Scientist: The target is a bacterial 4-carboxymuconolactone decarboxylase: MSEERYRRGMEVRRAVLGDAHVDRAQERTTPFTEDFQSFITRYAWGEIWTRDGLDRRTRSCITLTALVALGHLEELRMHVRAAVRNGLTPEEIKEVLLQCAVYCGVPAANSAFAVAQEVLAEIEEEA

The starting binder is a nanobody: QVQLVETGGGLVQTGGSLRLSCKASGRTLWINGMGWFRQAPGKERDFVAKIRRGDGETTYADSVKGRFTISRDNASNMVYLLMNNLKPEDTAVYYCAADRKLYRSGTDPESFDYWGQGTQVTVSS

Modelled complex:
């Protein structure tokens, strides 16, 4: 893997997650976690999120769905914020979570709605 | 609450052009689409054009297709209506409108939650 993939991965990571989030993640990186963070930047952000086959809005919908299905609520908070940055409206996020209620179950969707509501309120207050 | 303020109306000769602007302020995160309606004296409020905030999809009334162009700047919460080749029948008060719903057939006035005060467009012969 080249330094170019890392550089491009970091550019995409910042565009999707925001500079503040990425800066905090970098501040928390230790020698123990450093290789894992490099792996994420190169392979998730540099390899997959850079592909032209689906746009960032579509990739956000897929990511939200996967996180709801697997119960990764901390990552869901991060990706609701990323979805707004990628151009999804709160109504579009609502549609994703309604879809999740059918295919992931009501309890998972209920947790997801609670998380999304909190994040959207936070975003509105920051504006 | 969302407030919508229109600018750019005025008097123009037949064949002329005008550009209307609408600024949305307040709780704009929840806006899903913005558009324009117009109302001539003694007539119902008619749909002109709409643009969706998320994907930028546009819808136009048949009477303005090819002459009017709706566009947006999401960063500034602005929507624009470029009106070319204006005709006397385009004379009306133009209203900016916004909705919170992701609605497949949202061109009726009842589909919009917020309205501006209107700006007069007068096309002289």
């Amino acid at each position: 893997m080249s330094e170019e993939r890392y550089r491009r991965g970091m550019e995409v990571r910042r565009a999707v997650l925001g500079d503040a989030h990425v800066d905090r993640a970098q501040e928390r990186t230790t020698p123990f976690t450093e290789d894992f963070q490099s792996f994420i930047t190169r392979y998730a952000w540099g390899e997959i999120w850079t592909r032209d086959g689906l746009d960032r809005r579509t990739r956000s919908c897929i990511t939200l769905t996967a996180l709801v299905a697997l119960g990764h609520l901390e990552e869901l908070r991060m990706h609701v914020r990323a979805a707004v940055r990628n151009g999804l409206t709160p109504e579009e996020i609502k549609e994703v979570l309604l879809q999740c209620a059918v295919y992931c179950g009501v309890p998972a969707a209920n947790s997801a709605f609670a998380v999304a509501q909190e994040v959207l309120a936070e975003i509105e207050e920051e504006a | 609450q969302v407030q919508l303020v229109e600018t750019g109306g005025g008097l123009v000769q037949t064949g002329g052009s005008l550009r209307l602007s609408c600024k949305a302020s307040g709780r704009t995160l929840w806006i899903n689409g913005m558009g324009w309606f117009r109302q001539a004296p003694g007539k119902e409020r008619d749909f002109v054009a709409k643009i969706r905030r998320g994907d930028g999809e546009t819808t136009y009334a048949d009477s303005v297709k090819g002459r009017f162009t709706i566009s947006r700047d999401n960063a500034s919460n602005m929507v624009y209506l470029l009106m070319n080749n204006l005709k006397p029948e385009d004379t009306a008060v133009y209203y900016c409108a916004a909705d919170r719903k992701l609605y497949r057939s949202g061109t009726d006035p009842e589909s919009f939650d917020y309205w501006g005060q209107g700006t007069q467009v007068t096309v002289s012969s």

Where does it sit?

Colleague: Every structure here is a model, and every effect on binding is computed rather than measured. Numbering runs sequentially along each chain, without an antibody scheme. The nanobody covers a mostly helical patch. In CDR1, L29 and W30 rest on the target's P90 and L120, and L29 also reaches I123 and E124. That glutamate forms a salt bridge with binder R27 and a hydrogen bond with W30. Binder N32 hydrogen-bonds to the target's loop residue T89 and, like L102 in CDR3, lies against target E91. In CDR2, R53 leans on T89, and the G54 backbone hydrogen-bonds to target R57.

Scientist: What does the first step, R27→K/G54→D/D55→Y/K101→R, do?

Colleague: The predicted effect is strongly negative. In the parent, meaning the best design so far, R27 and G54 bond to target E124 and R57, while D55 and K101 only graze the target. The variant has no reliable pose, so its contacts are unknown and no single substitution can be blamed.

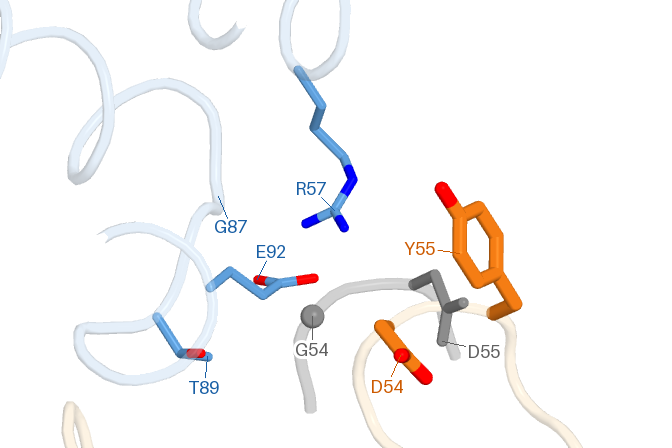
G54→D and D55→Y near target R57, G87, T89 and E92, with old side chains gray, new ones orange and target residues blue. Here and below, any dashes link polar atoms that lie close in one sampled model; the discussion ignores those that don't recur across predictions.

Scientist: What about R53→I alone?

Colleague: It is predicted to bind far better and becomes the parent. Isoleucine lies against target T89 just as arginine does, and binder D55 now sits near the like-charged target E92, so the contacts don't explain the gain. Possibly a compact nonpolar group suits threonine's methyl better than a long, charged chain.

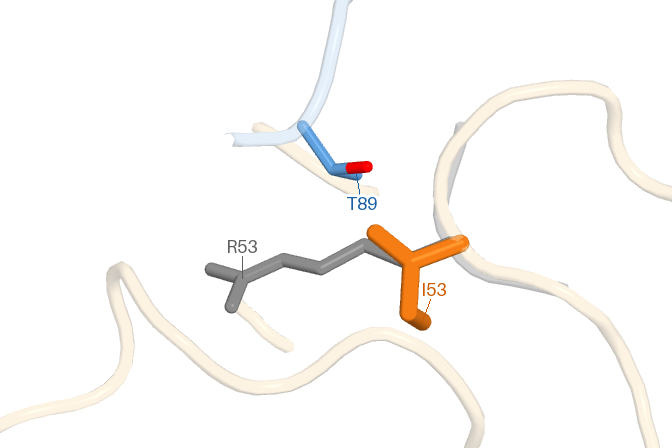
R53→I beside target T89.

Scientist: And L29→I/D55→N?

Colleague: That is expected to reduce affinity sharply. The parent's L29 touches target P90, I123 and E124, and D55 is near E92, but the variant cannot be placed with confidence. Isoleucine's branching near the backbone may fit poorly, or aspartate may matter to CDR2; this step cannot separate the two.

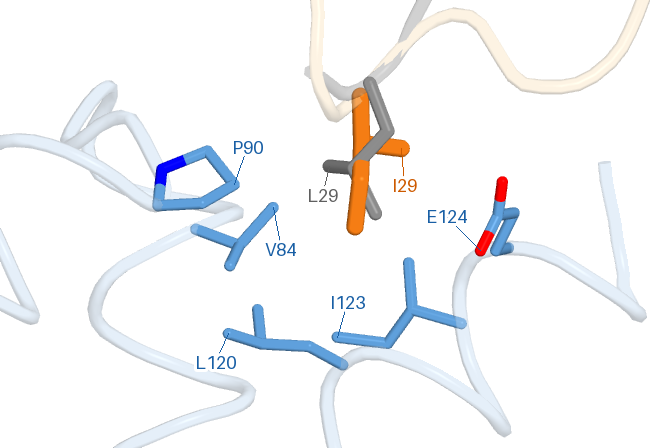
L29→I with target V84, P90, L120, I123 and E124.

Scientist: How does L29→F/L102→F fare?

Colleague: The modelled interface improves, and both substitutions carry forward. F29 keeps leucine's contacts and extends to target V84 and L120. Where L102 meets target E91 and E92, F102 adds E95 and a backbone hydrogen bond to E91. Binder R52 also gains a salt bridge with E92, and K101 settles against E91. The larger rings plausibly cover the hydrophobic patch and the glutamates' carbon stems more fully, though neither can take sole credit.

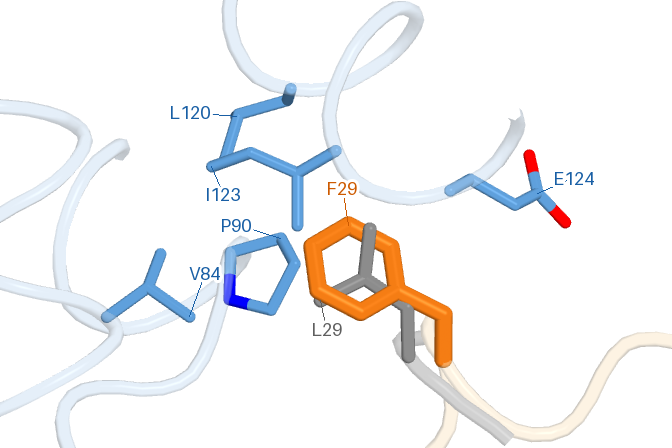
L29→F with target V84, P90, L120, I123 and E124.

Scientist: What happens with I31→Y/R100→N?

Colleague: The design is predicted to bind much worse, with no dependable pose. Binder I31 and R100 only brush target T89 and E91, respectively, so their contacts offer little explanation. They may help shape their loops.

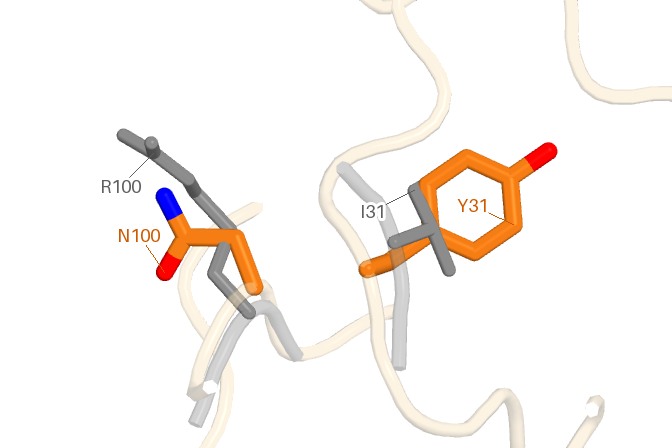
I31→Y and R100→N, overlaid on the parent's pose.

Scientist: And D55→Y by itself?

Colleague: A large loss of affinity is expected. Binder D55 lies near target E92, so removing its negative charge might seem helpful, yet the variant finds no convincing placement. Tyrosine may be too bulky, or aspartate may support the CDR2 turn, a common role next to glycine.

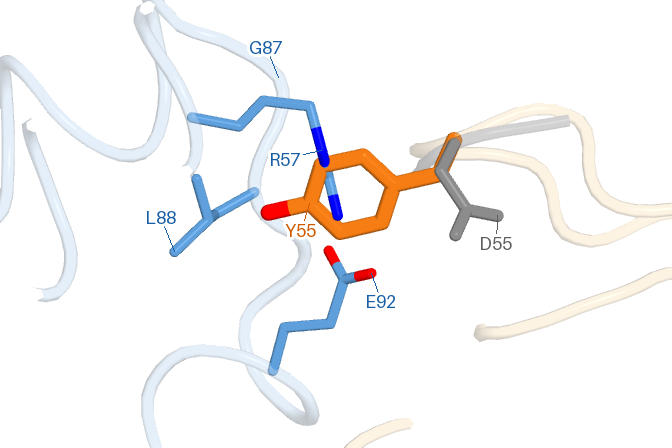
D55→Y overlaid on the parent's pose, with target R57, G87, L88 and E92.

Scientist: What comes of W30→F/D55→N/F102→L/S105→G?

Colleague: The modelled interface deteriorates severely, leaving the pose uncertain. Phenylalanine lacks the ring NH with which W30 can hydrogen-bond to target E124, and leucine removes the ring lying on target E91, E92 and E95. D55 changes too, while S105 has no stable contact to lose. Several losses may be adding up.

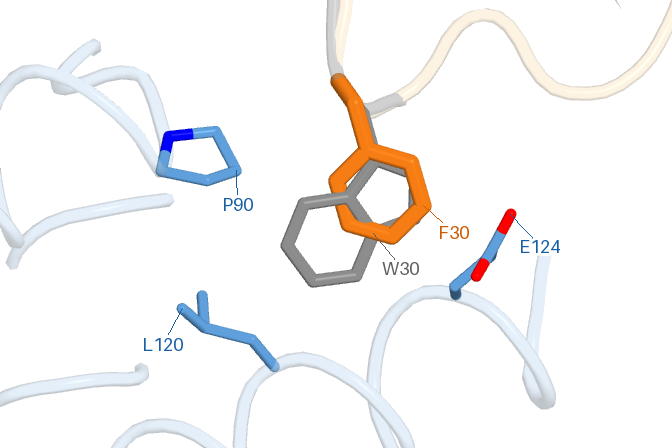
W30→F overlaid on the parent's pose, with target P90, L120 and E124.

Scientist: How about D55→Q/K101→N?

Colleague: Its predicted effect is heavily negative, and no trustworthy pose emerges. Glutamine removes the charge near target E92, while asparagine replaces the lysine resting on E91. A long, positive side chain may suit that acidic surface, but either substitution could be responsible.

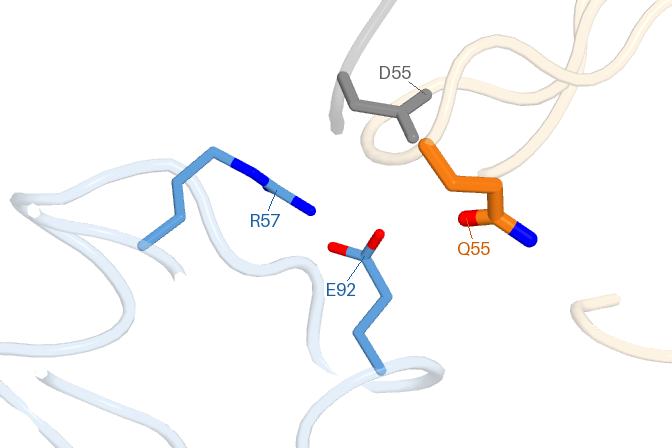
D55→Q with target R57 and E92.

Scientist: And D55→L/R100→K?

Colleague: This pair is expected to reduce affinity greatly, and the model cannot settle on a pose. Lysine preserves the charge of R100, which only skims target E91, whereas leucine makes the position near E92 nonpolar. I suspect the loss of D55, although this step doesn't isolate it.

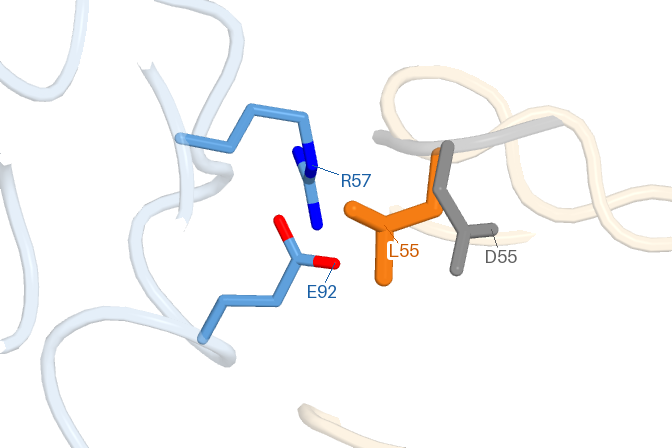
D55→L overlaid on the parent's pose, with target R57 and E92.

Scientist: What does F29→L/G54→K do?

Colleague: The variant is predicted to bind far worse and has no reliable placement. It gives up the ring that reaches target V84 and L120. It also adds a side chain where glycine's backbone bonds to target R57, which might strain the turn or bring positive charges together.

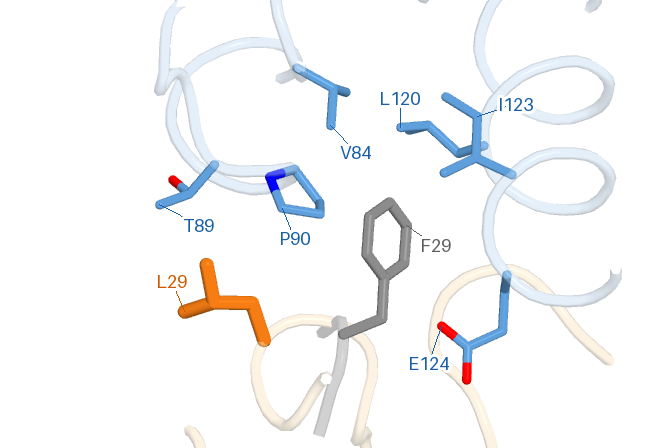
F29→L with target V84, T89, P90, L120, I123 and E124.

Scientist: What about R27→F/I31→S?

Colleague: The prediction is strongly negative, with the pose unresolved. Phenylalanine cannot reproduce R27's salt bridge to target E124, and serine shrinks a residue that lightly touches T89. The lost charge pair is a plausible cause, but position 31 may contribute.

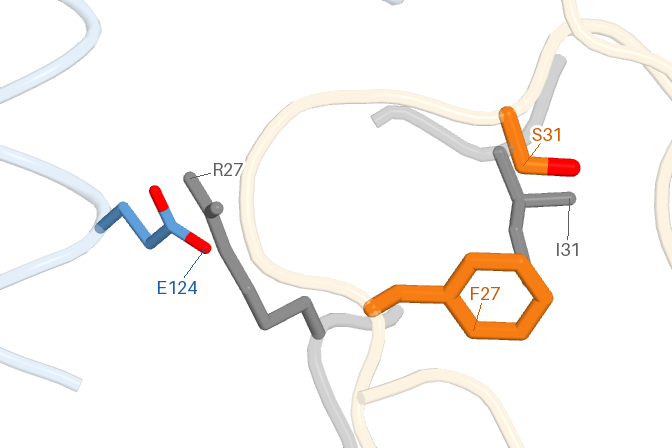
R27→F and I31→S overlaid on the parent's pose, with target E124.

Scientist: And S111→T?

Colleague: Predicted affinity is essentially unchanged, so the parent stays. Neither serine nor threonine makes lasting contact with the target from this CDR3 position, and the extra methyl appears tolerated.

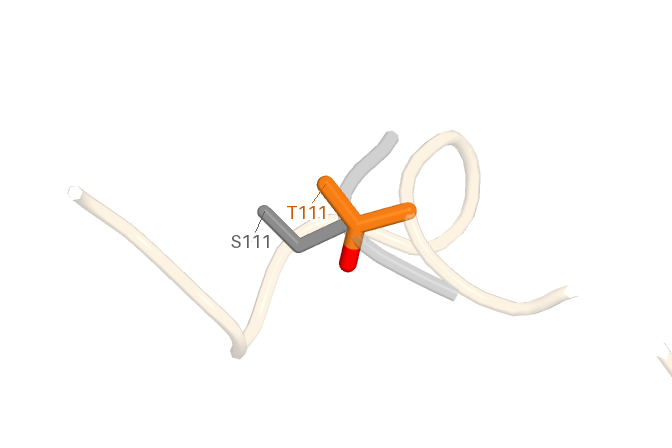
S111→T in the binder.

Scientist: How does F29→L/F102→L/E110→D/S111→T turn out?

Colleague: The modelled interface deteriorates greatly. L29 retains target P90, I123 and E124 but loses V84 and L120. L102 merely grazes E91 and E92, without the hydrogen bond or the E95 contact. Binder R52's salt bridge and K101's packing disappear as well. Positions 110 and 111 have no steady contact before or after, so the missing rings are the likely cause, though E110→D may play a part.

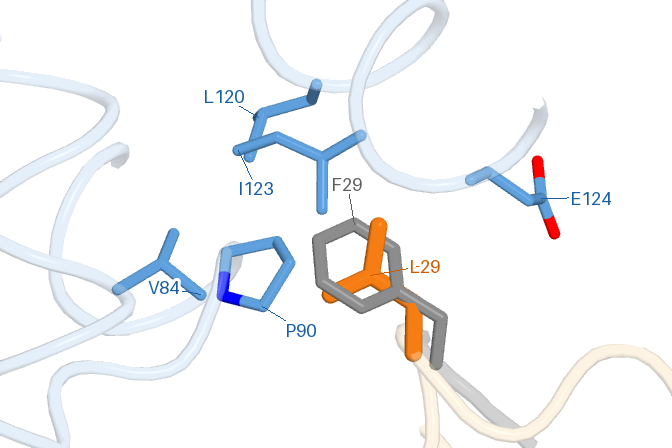
F29→L with target V84, P90, L120, I123 and E124.

Scientist: What is the effect of I31→L/I53→L/Y103→R/S111→T?

Colleague: It is expected to enhance affinity, and all four substitutions enter the parent. The contacts don't show why. L31 brushes target T89 as I31 does, L53 touches it less than I53, and positions 103 and 111 make no consistent contact in either design. R103 might complement the acidic site from a distance, but that is conjecture.

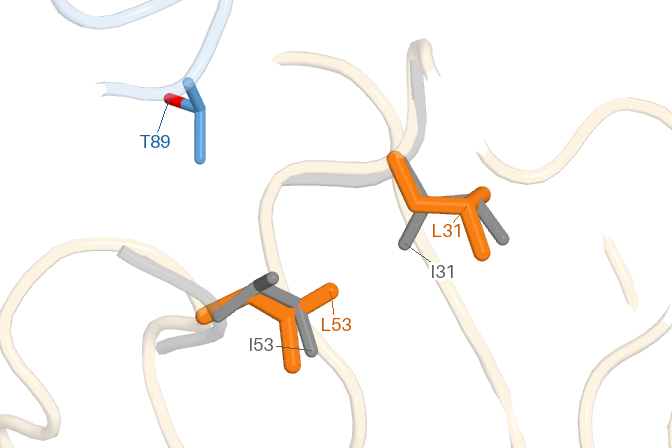
I31→L and I53→L with target T89.

Scientist: And R27→Q/L53→F?

Colleague: That variant is predicted to bind much worse and lacks a credible pose, so the parent stands. Neutral glutamine cannot form the salt bridge with target E124, and phenylalanine may be too large beside T89. Either could account for the loss.

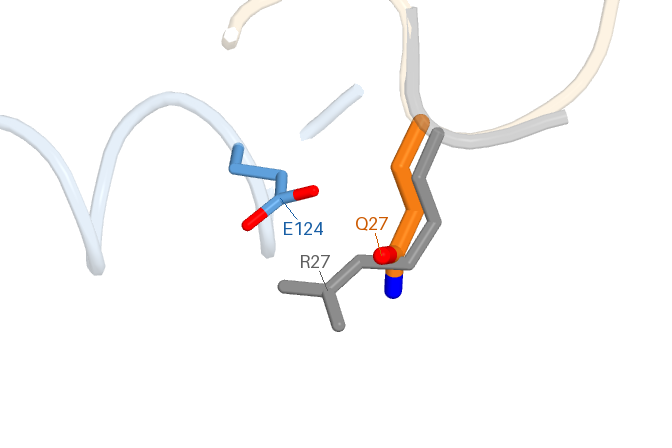
R27→Q overlaid on the parent's pose, with target E124.

Scientist: Which design is best overall?

Colleague: The one carrying L29→F/I31→L/R53→L/L102→F/Y103→R/S111→T. Its interface is modelled with confidence, and it is predicted to bind far better than the start. Its sequence is: QVQLVETGGGLVQTGGSLRLSCKASGRTFWLNGMGWFRQAPGKERDFVAKIRLGDGETTYADSVKGRFTISRDNASNMVYLLMNNLKPEDTAVYYCAADRKFRRSGTDPETFDYWGQGTQVTVSS

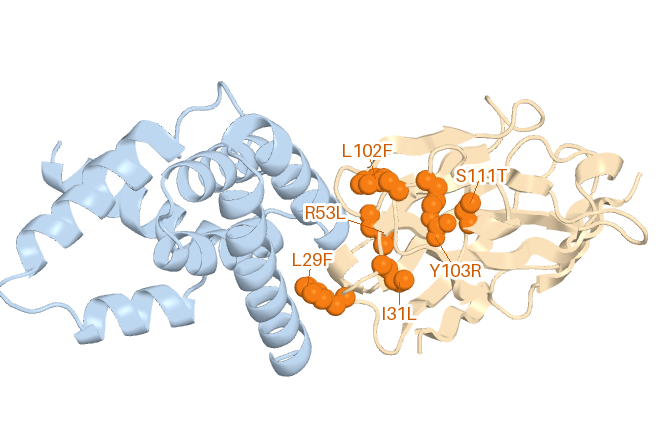
The final complex, with the target pale blue, the binder pale orange and side chains that differ from the start as orange spheres.

Scientist: So what does this target want from a binder?

Colleague: The predictions favor aromatic packing flanked by polar bonds. Binder F29 spans the target's V84, P90, L120 and I123, with W30 beside it, while W30 and R27 hold target E124. F102 lies across the target's acidic E91, E92 and E95, supported by the binder's positive R52 and K101. Binder N32 and G54 supply hydrogen bonds to target T89 and R57. At binder position 53, a medium aliphatic side chain is favored: isoleucine does far better than arginine, and leucine appears in the best design.

They argue against shrinking the phenylalanines to leucine or replacing R27 or G54, although that evidence comes from combined substitutions. They also favor keeping D55 despite the nearby target E92. Every variant that replaces it is predicted to bind far worse, including D55→Y alone, so a neighboring like charge is not reason enough to remove a residue.